A lone phenylalanine, the only one in the sequence, stands out among the leucines and polar residues on the helical surface of the target, a FlgN family protein from Shewanellaceae.

Target sequence: MTNLSQLISSQHQVLTELKELISQEKQALHAQQADVLLSLASTKANLLASLKQNDEIIAQQPDLALLKTDPELSQQVANTKQLLAECQQLNAENESLIELSLASLNRFSQALQVSRNSSSLTYDGKGKTSSISTLGNNLKA

The starting design was a minibinder of 69 residues in three helices: SLEEIIEELEELLEEAEEDGSEDTIEEIYEYARLANEEANKEKMFYIPLLDDDLSVEEYREEFREYLEQ

A model of the two together, with the target as the first chain:
């Protein structure tokens, strides 16, 4: 039935968008672009919600068995599962980067509690100042 | 839950556009981590996962449990 094919195509499209987003997330993590990261995290959560909603609809289809027996639908499923595996791999790589970034931020936050540095807060508030301090090398703070 | 994460991220986006303080930056990274953890849950992307070992009925039941989380 065309409904199953359309539903699987929708999931493939959402996963395509998710893969691109996860790649952009990696770039934002390396560049320490917090505002970009926040926007990407919001979009990621919405894409995950869409995947869950579409999965529910697929699971309720009366002809679900065709996903195993129809060659064209079975191929669509296989293509979508491959794309999902790629998303999962990329997301796992970013998980490590996020945790490293948090560890770095926690050490910076502890240093700030020792003394109030208002000039640093003024320039760091835009994210662009942080990008300058991380341009391809580790500047001494 | 995913719905709660979405709500908090939307509120934080509005705050971050108006306020770029360092406390906001750390909070942004925390929510990015939470969204990443949600994506890594055990049954992330349970979409058309018809393993050769499962019948359609077994798949439908497992997927129903996934939805009830």
């Amino acid at each position: 039935m065309t409904n199953l094919s359309q539903l699987i195509s929708s999931q493939h499209q959402v996963l395509t968008e998710l893969k691109e987003l996860i790649s952009q997330e990696k770039q934002a993590l390396h560049a320490q672009q917090a505002d970009v990261l926040l926007s990407l995290a919001s979009t990621k959560a919405n894409l995950l919600a869409s995947l869950k909603q579409n999965d529910e609809i697929i699971a309720q289809q009366p002809d679900l068995a065709l996903l195993k027996t129809d060659p064209e639908l079975s191929q669509q499923v296989a293509n979508t599962k491959q794309l999902l595996a790629e998303c999962q791999q990329l997301n796992a790589e970013n998980e490590s980067l996020i945790e490293l970034s948090l560890a770095s931020l926690n050490r910076f936050s502890q240093a700030l509690q020792v003394s109030r540095n208002s000039s640093s807060l003024t320039y760091d508030g835009k994210g662009k100042t942080s990008s300058i301090s991380t341009l391809g090398n580790n500047l001494k703070a | 839950s995913l719905e709660e994460i979405i709500e908090e991220l939307e509120e934080l986006l509005e705050e971050a556009e108006e306020d770029g303080s360092e406390d906001t930056i750390e909070e942004i990274y925390e929510y990015a981590r939470l969204a990443n953890e949600e994506a890594n849950k055990e049954k992330m992307f349970y979409i058309p996962l018809l393993d050769d070992d499962l019948s359609v009925e077994e798949y439908r039941e497992e997927f129903r449990e996934y939805l009830e989380q």

All structures and binding outcomes described here were computational estimates, and none was measured. Each variant was built on the working design, meaning the best design up to that point, and compared with it. Mutations always refer to the binder, and they were carried forward only where stated.

## Variant 1: L2G+L13I

In helix 1, binder L2 lay against target A45, L48 and A49, and binder L13 against target L38 and S39. L2G+L13I was predicted to have a neutral influence on binding. The binder shifted, leaving G2 grazing target L100 and I13 resting on target L105 and F108. One nonpolar patch may simply have been traded for another.

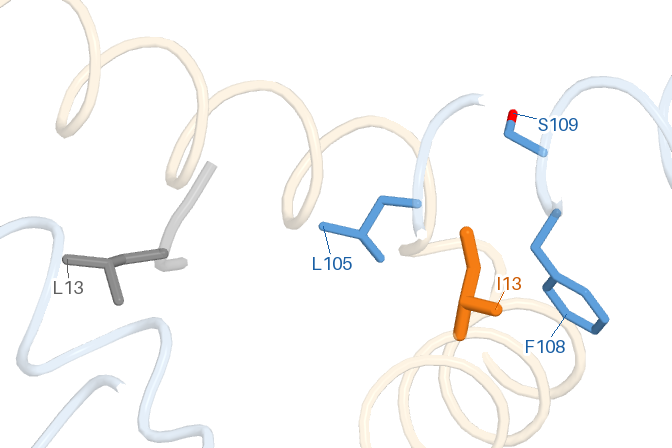
L13I is shown near target L105, F108 and S109, with the old binder laid onto the new pose, the old side chain gray, the new one orange and target residues blue. The close-ups each come from a single predicted structure, whose polar contacts are dashed; a bond that most other predictions lack is treated as absent in the text.

## Variant 2: A35Q

Binder A35, in helix 2, only just reached target A41, K44 and L48. With A35Q, binding was expected to increase greatly, and the mutation was kept. The glutamine packed against target A41 and A45, probably because its longer side chain could span the space above these small residues. The pose also moved, bringing helix 1 against target Q32 and F108, so part of the benefit may have been indirect.

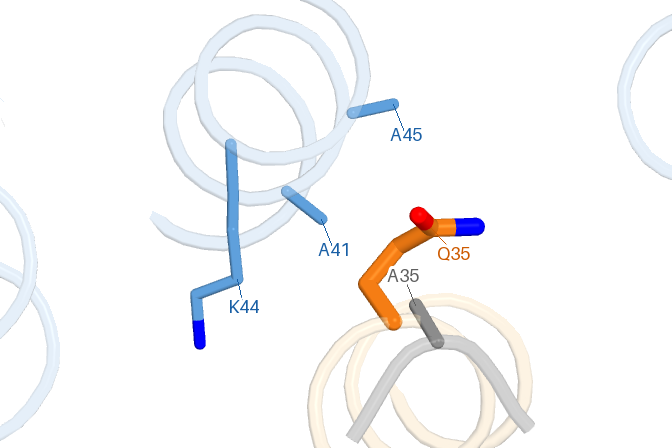
A35Q is shown beside target A41, K44 and A45.

## Variant 3: E27N

Binder E27, in helix 2, made only glancing contact with target L139. E27N made the design a poorer predicted binder. The asparagine found no stable partner, and helix 1 lost contacts with target F108 and L112. Asparagine suits a helix less well than glutamate, which may have mattered, but the local contacts did not explain the result.

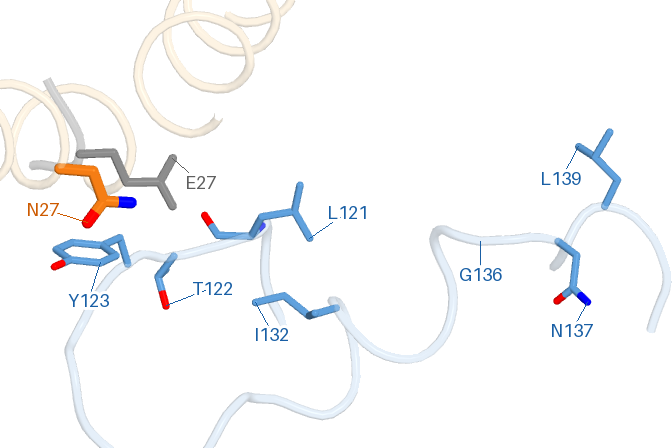
E27N is shown with target residues including Y123, I132 and L139.

## Variant 4: E10M+Y31L

Binder E10, in helix 1, leaned on target F108, while binder Y31, in helix 2, covered target L38, A41 and S42. E10M+Y31L was computed to disfavor binding. In a shifted pose, the methionine had no lasting contact and the leucine retained only target A41. Reduced coverage at either position could have been responsible.

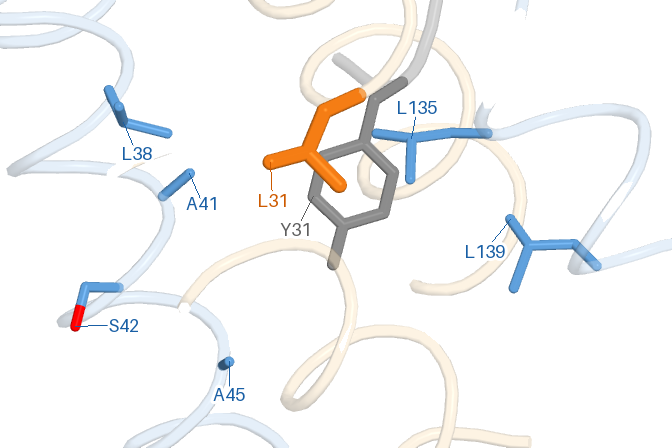
Y31L is shown near target L38, A41 and S42.

## Variant 5: E10H+K43F+Y46F

Binder E10 touched target F108. In helix 2, binder K43 had no regular partner, and the backbone of binder Y46 hydrogen-bonded to target D55. With E10H+K43F+Y46F, binding was expected to increase, and all three mutations entered the working design.

Binder H10 stayed on target F108 and added a hydrogen bond to target S104. Binder F43 settled among target L18, L84, C87, Q88 and N91, and binder F46 among target Q11, L15, L51, D55, T80 and L84. Nonpolar rings plausibly suited this leucine-rich groove better than charged or hydroxyl-bearing side chains, although the three contributions were not separated.

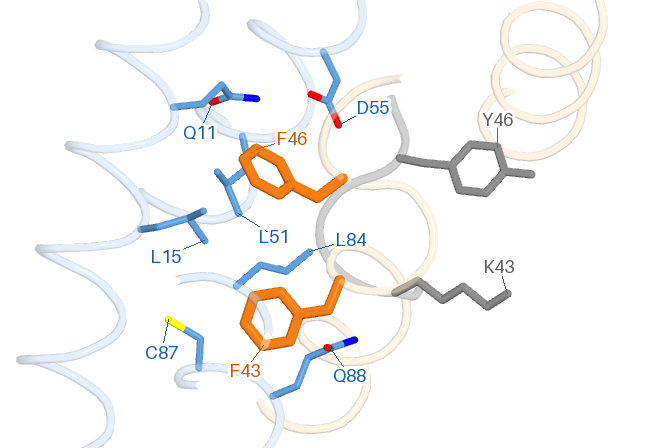
Y46F and K43F are shown with target Q11, L15, L51, D55, L84, C87 and Q88.

## Variant 6: G20I+F43Y+R60K

Binder G20 sat in a loop without steady target contact, and binder F43 occupied the groove. Binder R60, in helix 3, touched target L64 and hydrogen-bonded to the backbone of target A59 and Q61. G20I+F43Y+R60K yielded a poorer modelled binder.

The pose shifted. The tyrosine gained target L51 but lost target L18 and C87, the lysine lacked the arginine's hydrogen bonds, and the isoleucine merely brushed target D35. A hydroxyl in a nonpolar groove, the missing bonds or a less flexible loop could each have contributed.

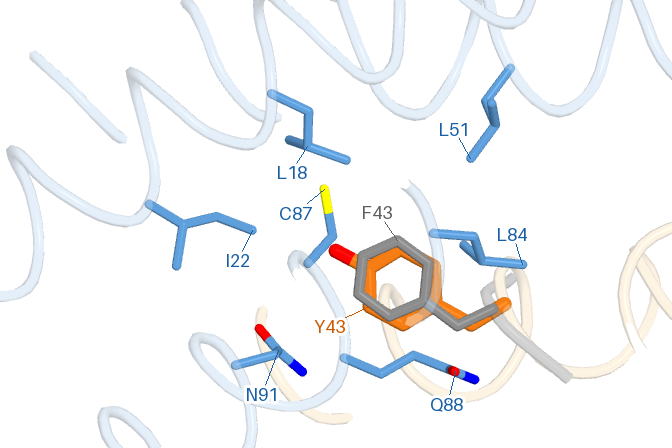
F43Y is shown among target L18, L51, L84, C87, Q88 and N91.

## Variant 7: D52E

Binder D52, in the loop after helix 2, formed a salt bridge with target K81 and hydrogen-bonded through its backbone to target K68. D52E had a neutral predicted influence on binding. The longer glutamate preserved the backbone bond but not the salt bridge, suggesting that this charge pair contributed little or was offset by new packing elsewhere.

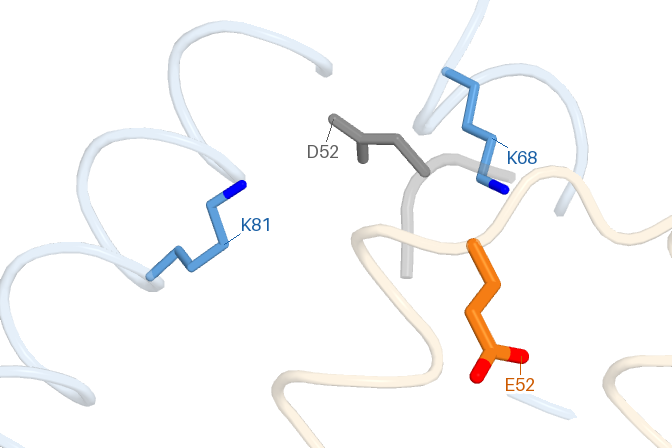
D52E is shown with target K68 and K81.

## Variant 8: E26L+L49I

In helix 2, binder E26 lightly touched target L102, L105, N106 and S109, and binder L49 grazed target K81. With E26L+L49I, binding was expected to rise, and both mutations were retained. Binder L26 packed against target L105, whereas binder I49 made no persistent contact. Placing a leucine rather than a charge beside a target leucine offered a reasonable explanation, though neither mutation was tried alone.

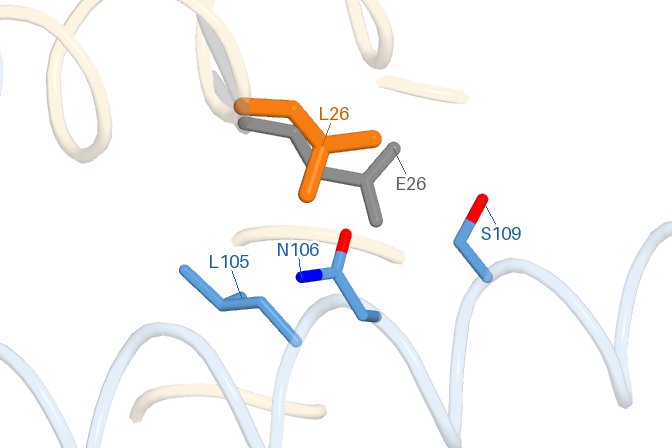
E26L is shown beside target L105, N106 and S109.

## Variant 9: L12E+L54M

Binder L12, in helix 1, scarcely reached target Q32, and binder L54 hydrogen-bonded to target K68 through its loop backbone. L12E+L54M made the design a poorer binder in the prediction. The methionine kept that bond, and the glutamate brushed target Q32 and A34. These nearly unchanged contacts did not account for the decline.

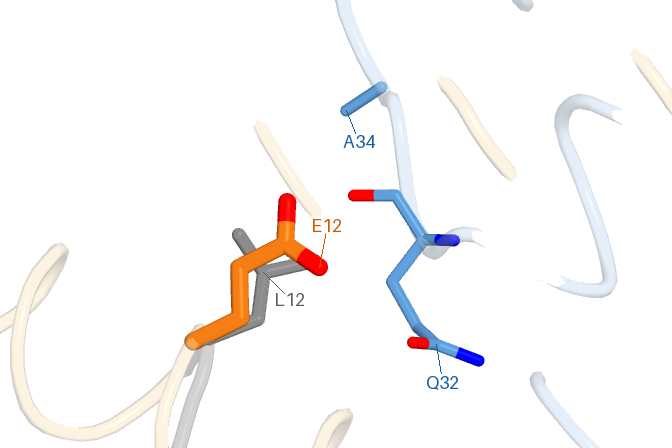
L12E is shown near target Q32 and A34.

## Variant 10: L12E+D52E

In this working design, binder L12 and D52 had only marginal contact with target Q32 and K68, respectively. L12E+D52E was predicted to disfavor binding. Both glutamates remained at the fringe of the interface, and binder I5 came away from target L97. Because D52E alone had been neutral in an earlier design, L12E was the likelier cause.

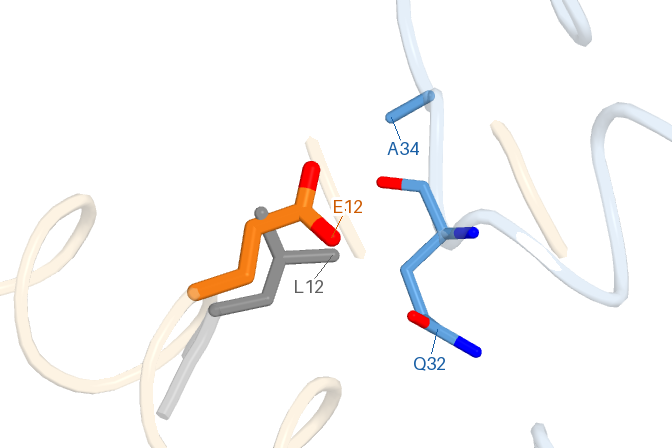
The L12E mutation of this pair is shown with target Q32 and A34.

## Variant 11: L12E+P48L

Binder L12 skimmed target Q32, and binder P48, late in helix 2, had no consistent target contact. With L12E+P48L, binding was expected to decrease. The new leucine likewise found no partner, the glutamate only grazed target Q32 and A34, and binder F46 lost target L51. Suspicion again fell on the shared L12E mutation.

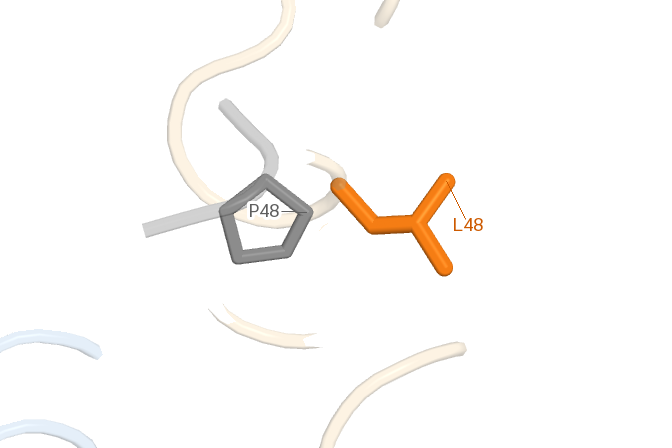
P48L is shown with no target residue close enough to be drawn.

## Variant 12: L12E+Y31L

Binder L12 lay just within reach of target Q32, while binder Y31 rested across target L38, A41 and S42. L12E+Y31L produced a poorer computed binder. The glutamate had no stable contact, the leucine met target L139 instead of the tyrosine's partners, and helix 1 exchanged contacts at target Q32, L97 and L100 for the vacated patch. Losing the broad ring may have added to any cost of L12E.

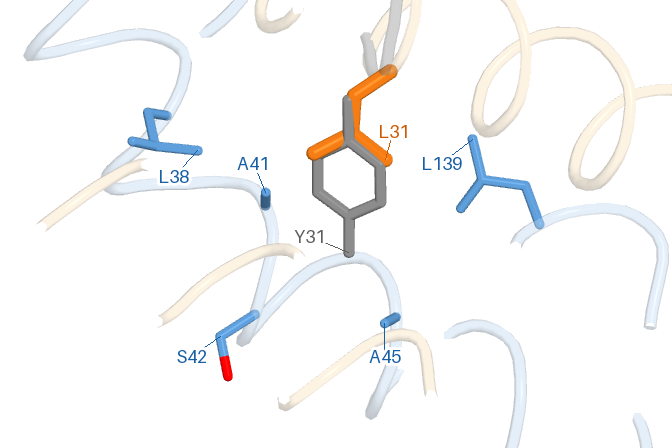
Y31L is shown with target L38, A41, S42, A45 and L139.

## Variant 13: L12E

Binder L12, with its faint contact to target Q32, was next mutated alone. L12E was modelled as disfavoring binding. The glutamate brushed target Q32 and A34, and no other contacts changed. This mutation was thus sufficient for a decline that the interface did not explain. The leucine may have supported packing between the binder's own helices, a role for which a charged residue is poorly suited.

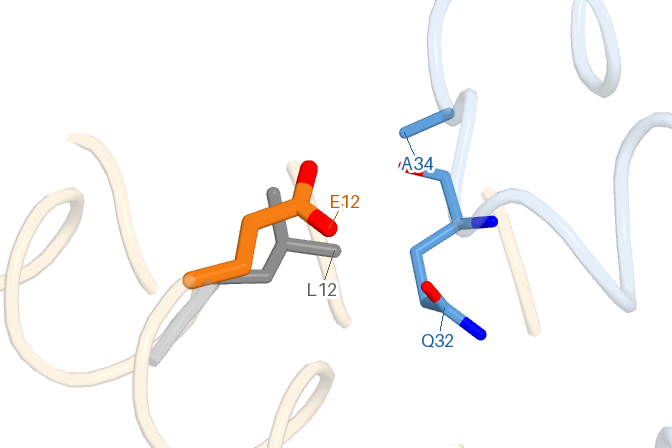
The single mutation L12E is shown beside target Q32 and A34.

## Variant 14: P48L+Y59A

Binder P48 lacked a steady partner, and binder Y59, in helix 3, lay against target A59 and L64. With P48L+Y59A, binding was expected to increase markedly, and both mutations were carried forward.

Neither new side chain held a target contact. However, binder F43 gained target L15 and I22, binder F45 gained target D55, and binder V56 left target L64 and A65. Replacing a helix-distorting proline, removing a bulky tyrosine, or both may have let helix 2 sit deeper in the groove.

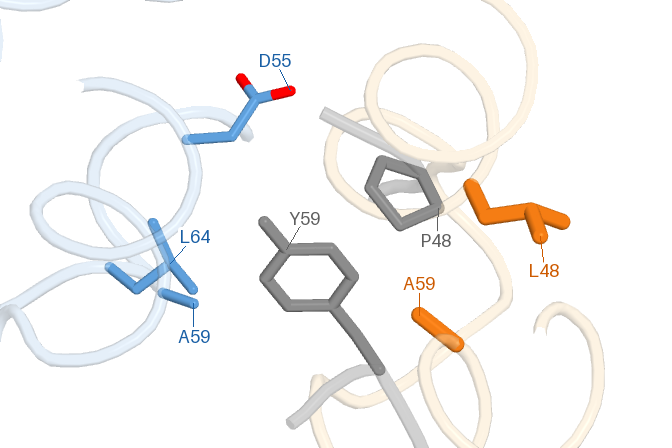
P48L and Y59A are shown with target D55, A59 and L64.

## Variant 15: L12V+F43M+D52E

Binder F43 now contacted target L15, L18, I22, L51, L84, C87, Q88 and N91. Binder L12 grazed target Q32, and binder D52 bonded to target K68 and K81. L12V+F43M+D52E made the design a far poorer predicted binder.

The methionine retained only the side of the groove formed by target L84, C87, Q88 and N91. The valine stayed peripheral, and the glutamate lost the salt bridge. Incomplete filling of the groove was a plausible cause, but the other mutations could not be excluded.

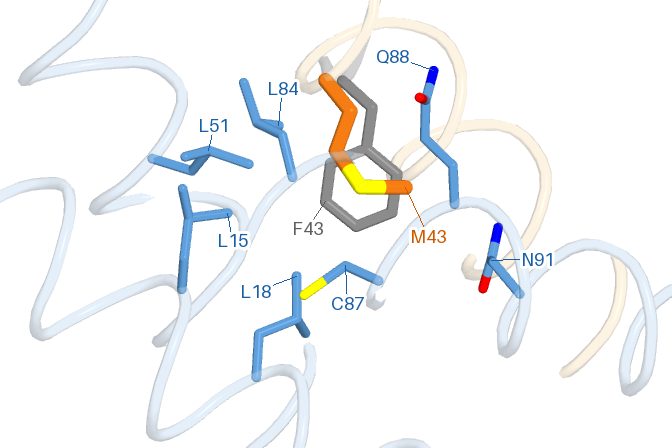
F43M is shown among target L15, L18, L51, L84, C87, Q88 and N91.

## Variant 16: F43G

F43G removed the binder ring that spanned the groove from target L15 and L18 to target L84 and C87. The mutation was predicted to disfavor binding strongly. Glycine hardly reached target L84, and neighboring contacts suffered as binder F46 lost target L15 and L84 and binder I47 lost target Q88. This isolated change supported an anchoring role for the phenylalanine, although glycine may also have loosened the helix.

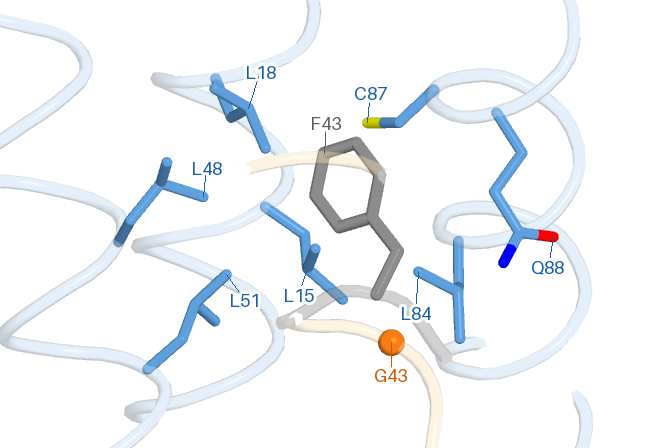
F43G is shown with target residues including L15, L18, L84 and C87.

## Variant 17: H10L+I28L+L50F

Binder H10 engaged target S104 and F108. In helix 2, binder I28 touched target A34, L37 and L38, and binder L50 lay on target V77 and K81, its backbone hydrogen-bonding to the latter. With H10L+I28L+L50F, binding was expected to fall.

Binder L10 lost both of the histidine's partners, while binder L28 kept those of the isoleucine. Binder F50 preserved the backbone bond and packed against target I58, L67 and V77. The loss at position 10 was the most visible candidate, but it was not isolated.

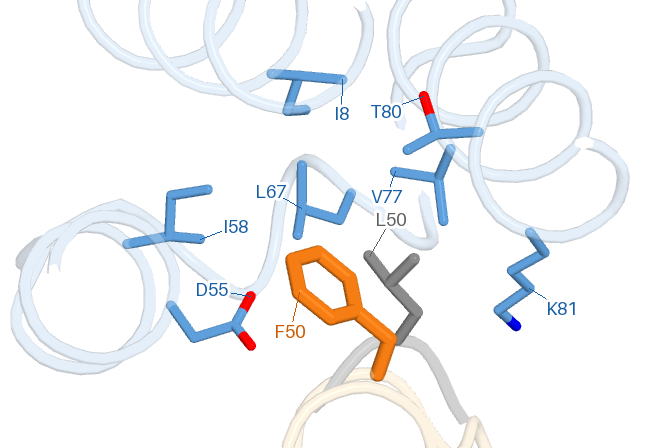
L50F is shown near target I58, L67, V77 and K81.

## Variant 18: E14K+L50R

Binder E14, in helix 1, rested on target F108, and binder L50 on target V77 and K81. E14K+L50R gave a much poorer modelled binder. The lysine only skimmed target F108, the arginine held no stable contact, and binder I47 lost target L84 and Q88. A positive charge probably fitted badly beside a target valine and lysine, though the charge reversal at position 14 may have shared responsibility.

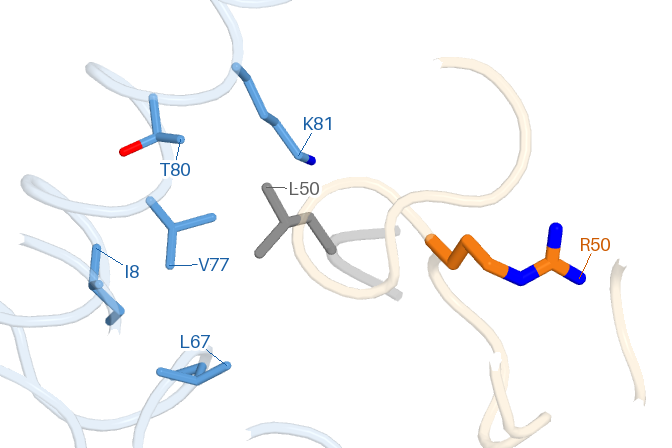
L50R is shown with target I8, L67, V77, T80 and K81.

## The final design

The best design overall was variant 14, which was predicted to bind far better than the starting design. It carried E10H+E26L+A35Q+K43F+Y46F+P48L+L49I+Y59A, and its interface was modelled with confidence.

Final sequence: SLEEIIEELHELLEEAEEDGSEDTILEIYEYARLQNEEANKEFMFFILILDDDLSVEEAREEFREYLEQ

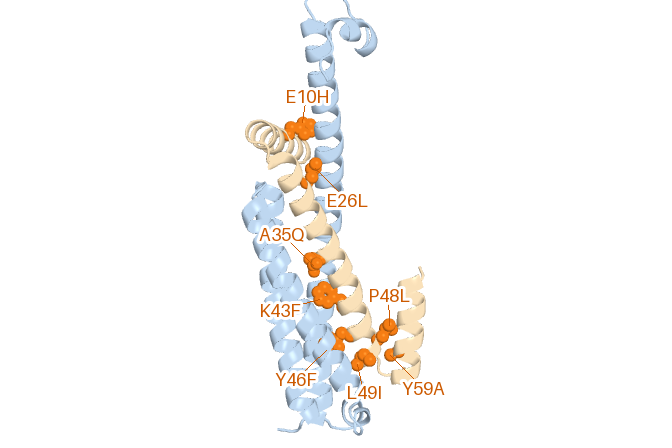
The whole final complex is shown with the target pale blue, the binder pale orange and the side chains that differ from the start as orange spheres.

The predictions favored a binder whose second helix filled the nonpolar groove around target L15, L18, I22, L51 and L84. Phenylalanine at binder position 43 was the best-supported anchor, accompanied by binder F46 and I47 and by an uncharged, nonpolar residue at position 50 against target V77. Glutamine at position 35, reaching target A41 and A45, was also supported by a single mutation.

Evidence from combined mutations favored histidine at binder position 10 beside target S104 and F108, leucine at 26 against target L105, and tyrosine at 31 across target L38, A41 and S42. Leucine at binder position 48 together with alanine at 59 was favored despite the absence of direct contact.

The predictions argued against glycine at binder position 43, glutamate at 12 and asparagine at 27, even though the last two sites hardly met the target. With less certainty, they also disfavored methionine or tyrosine at 43, leucine at 31 and arginine at 50.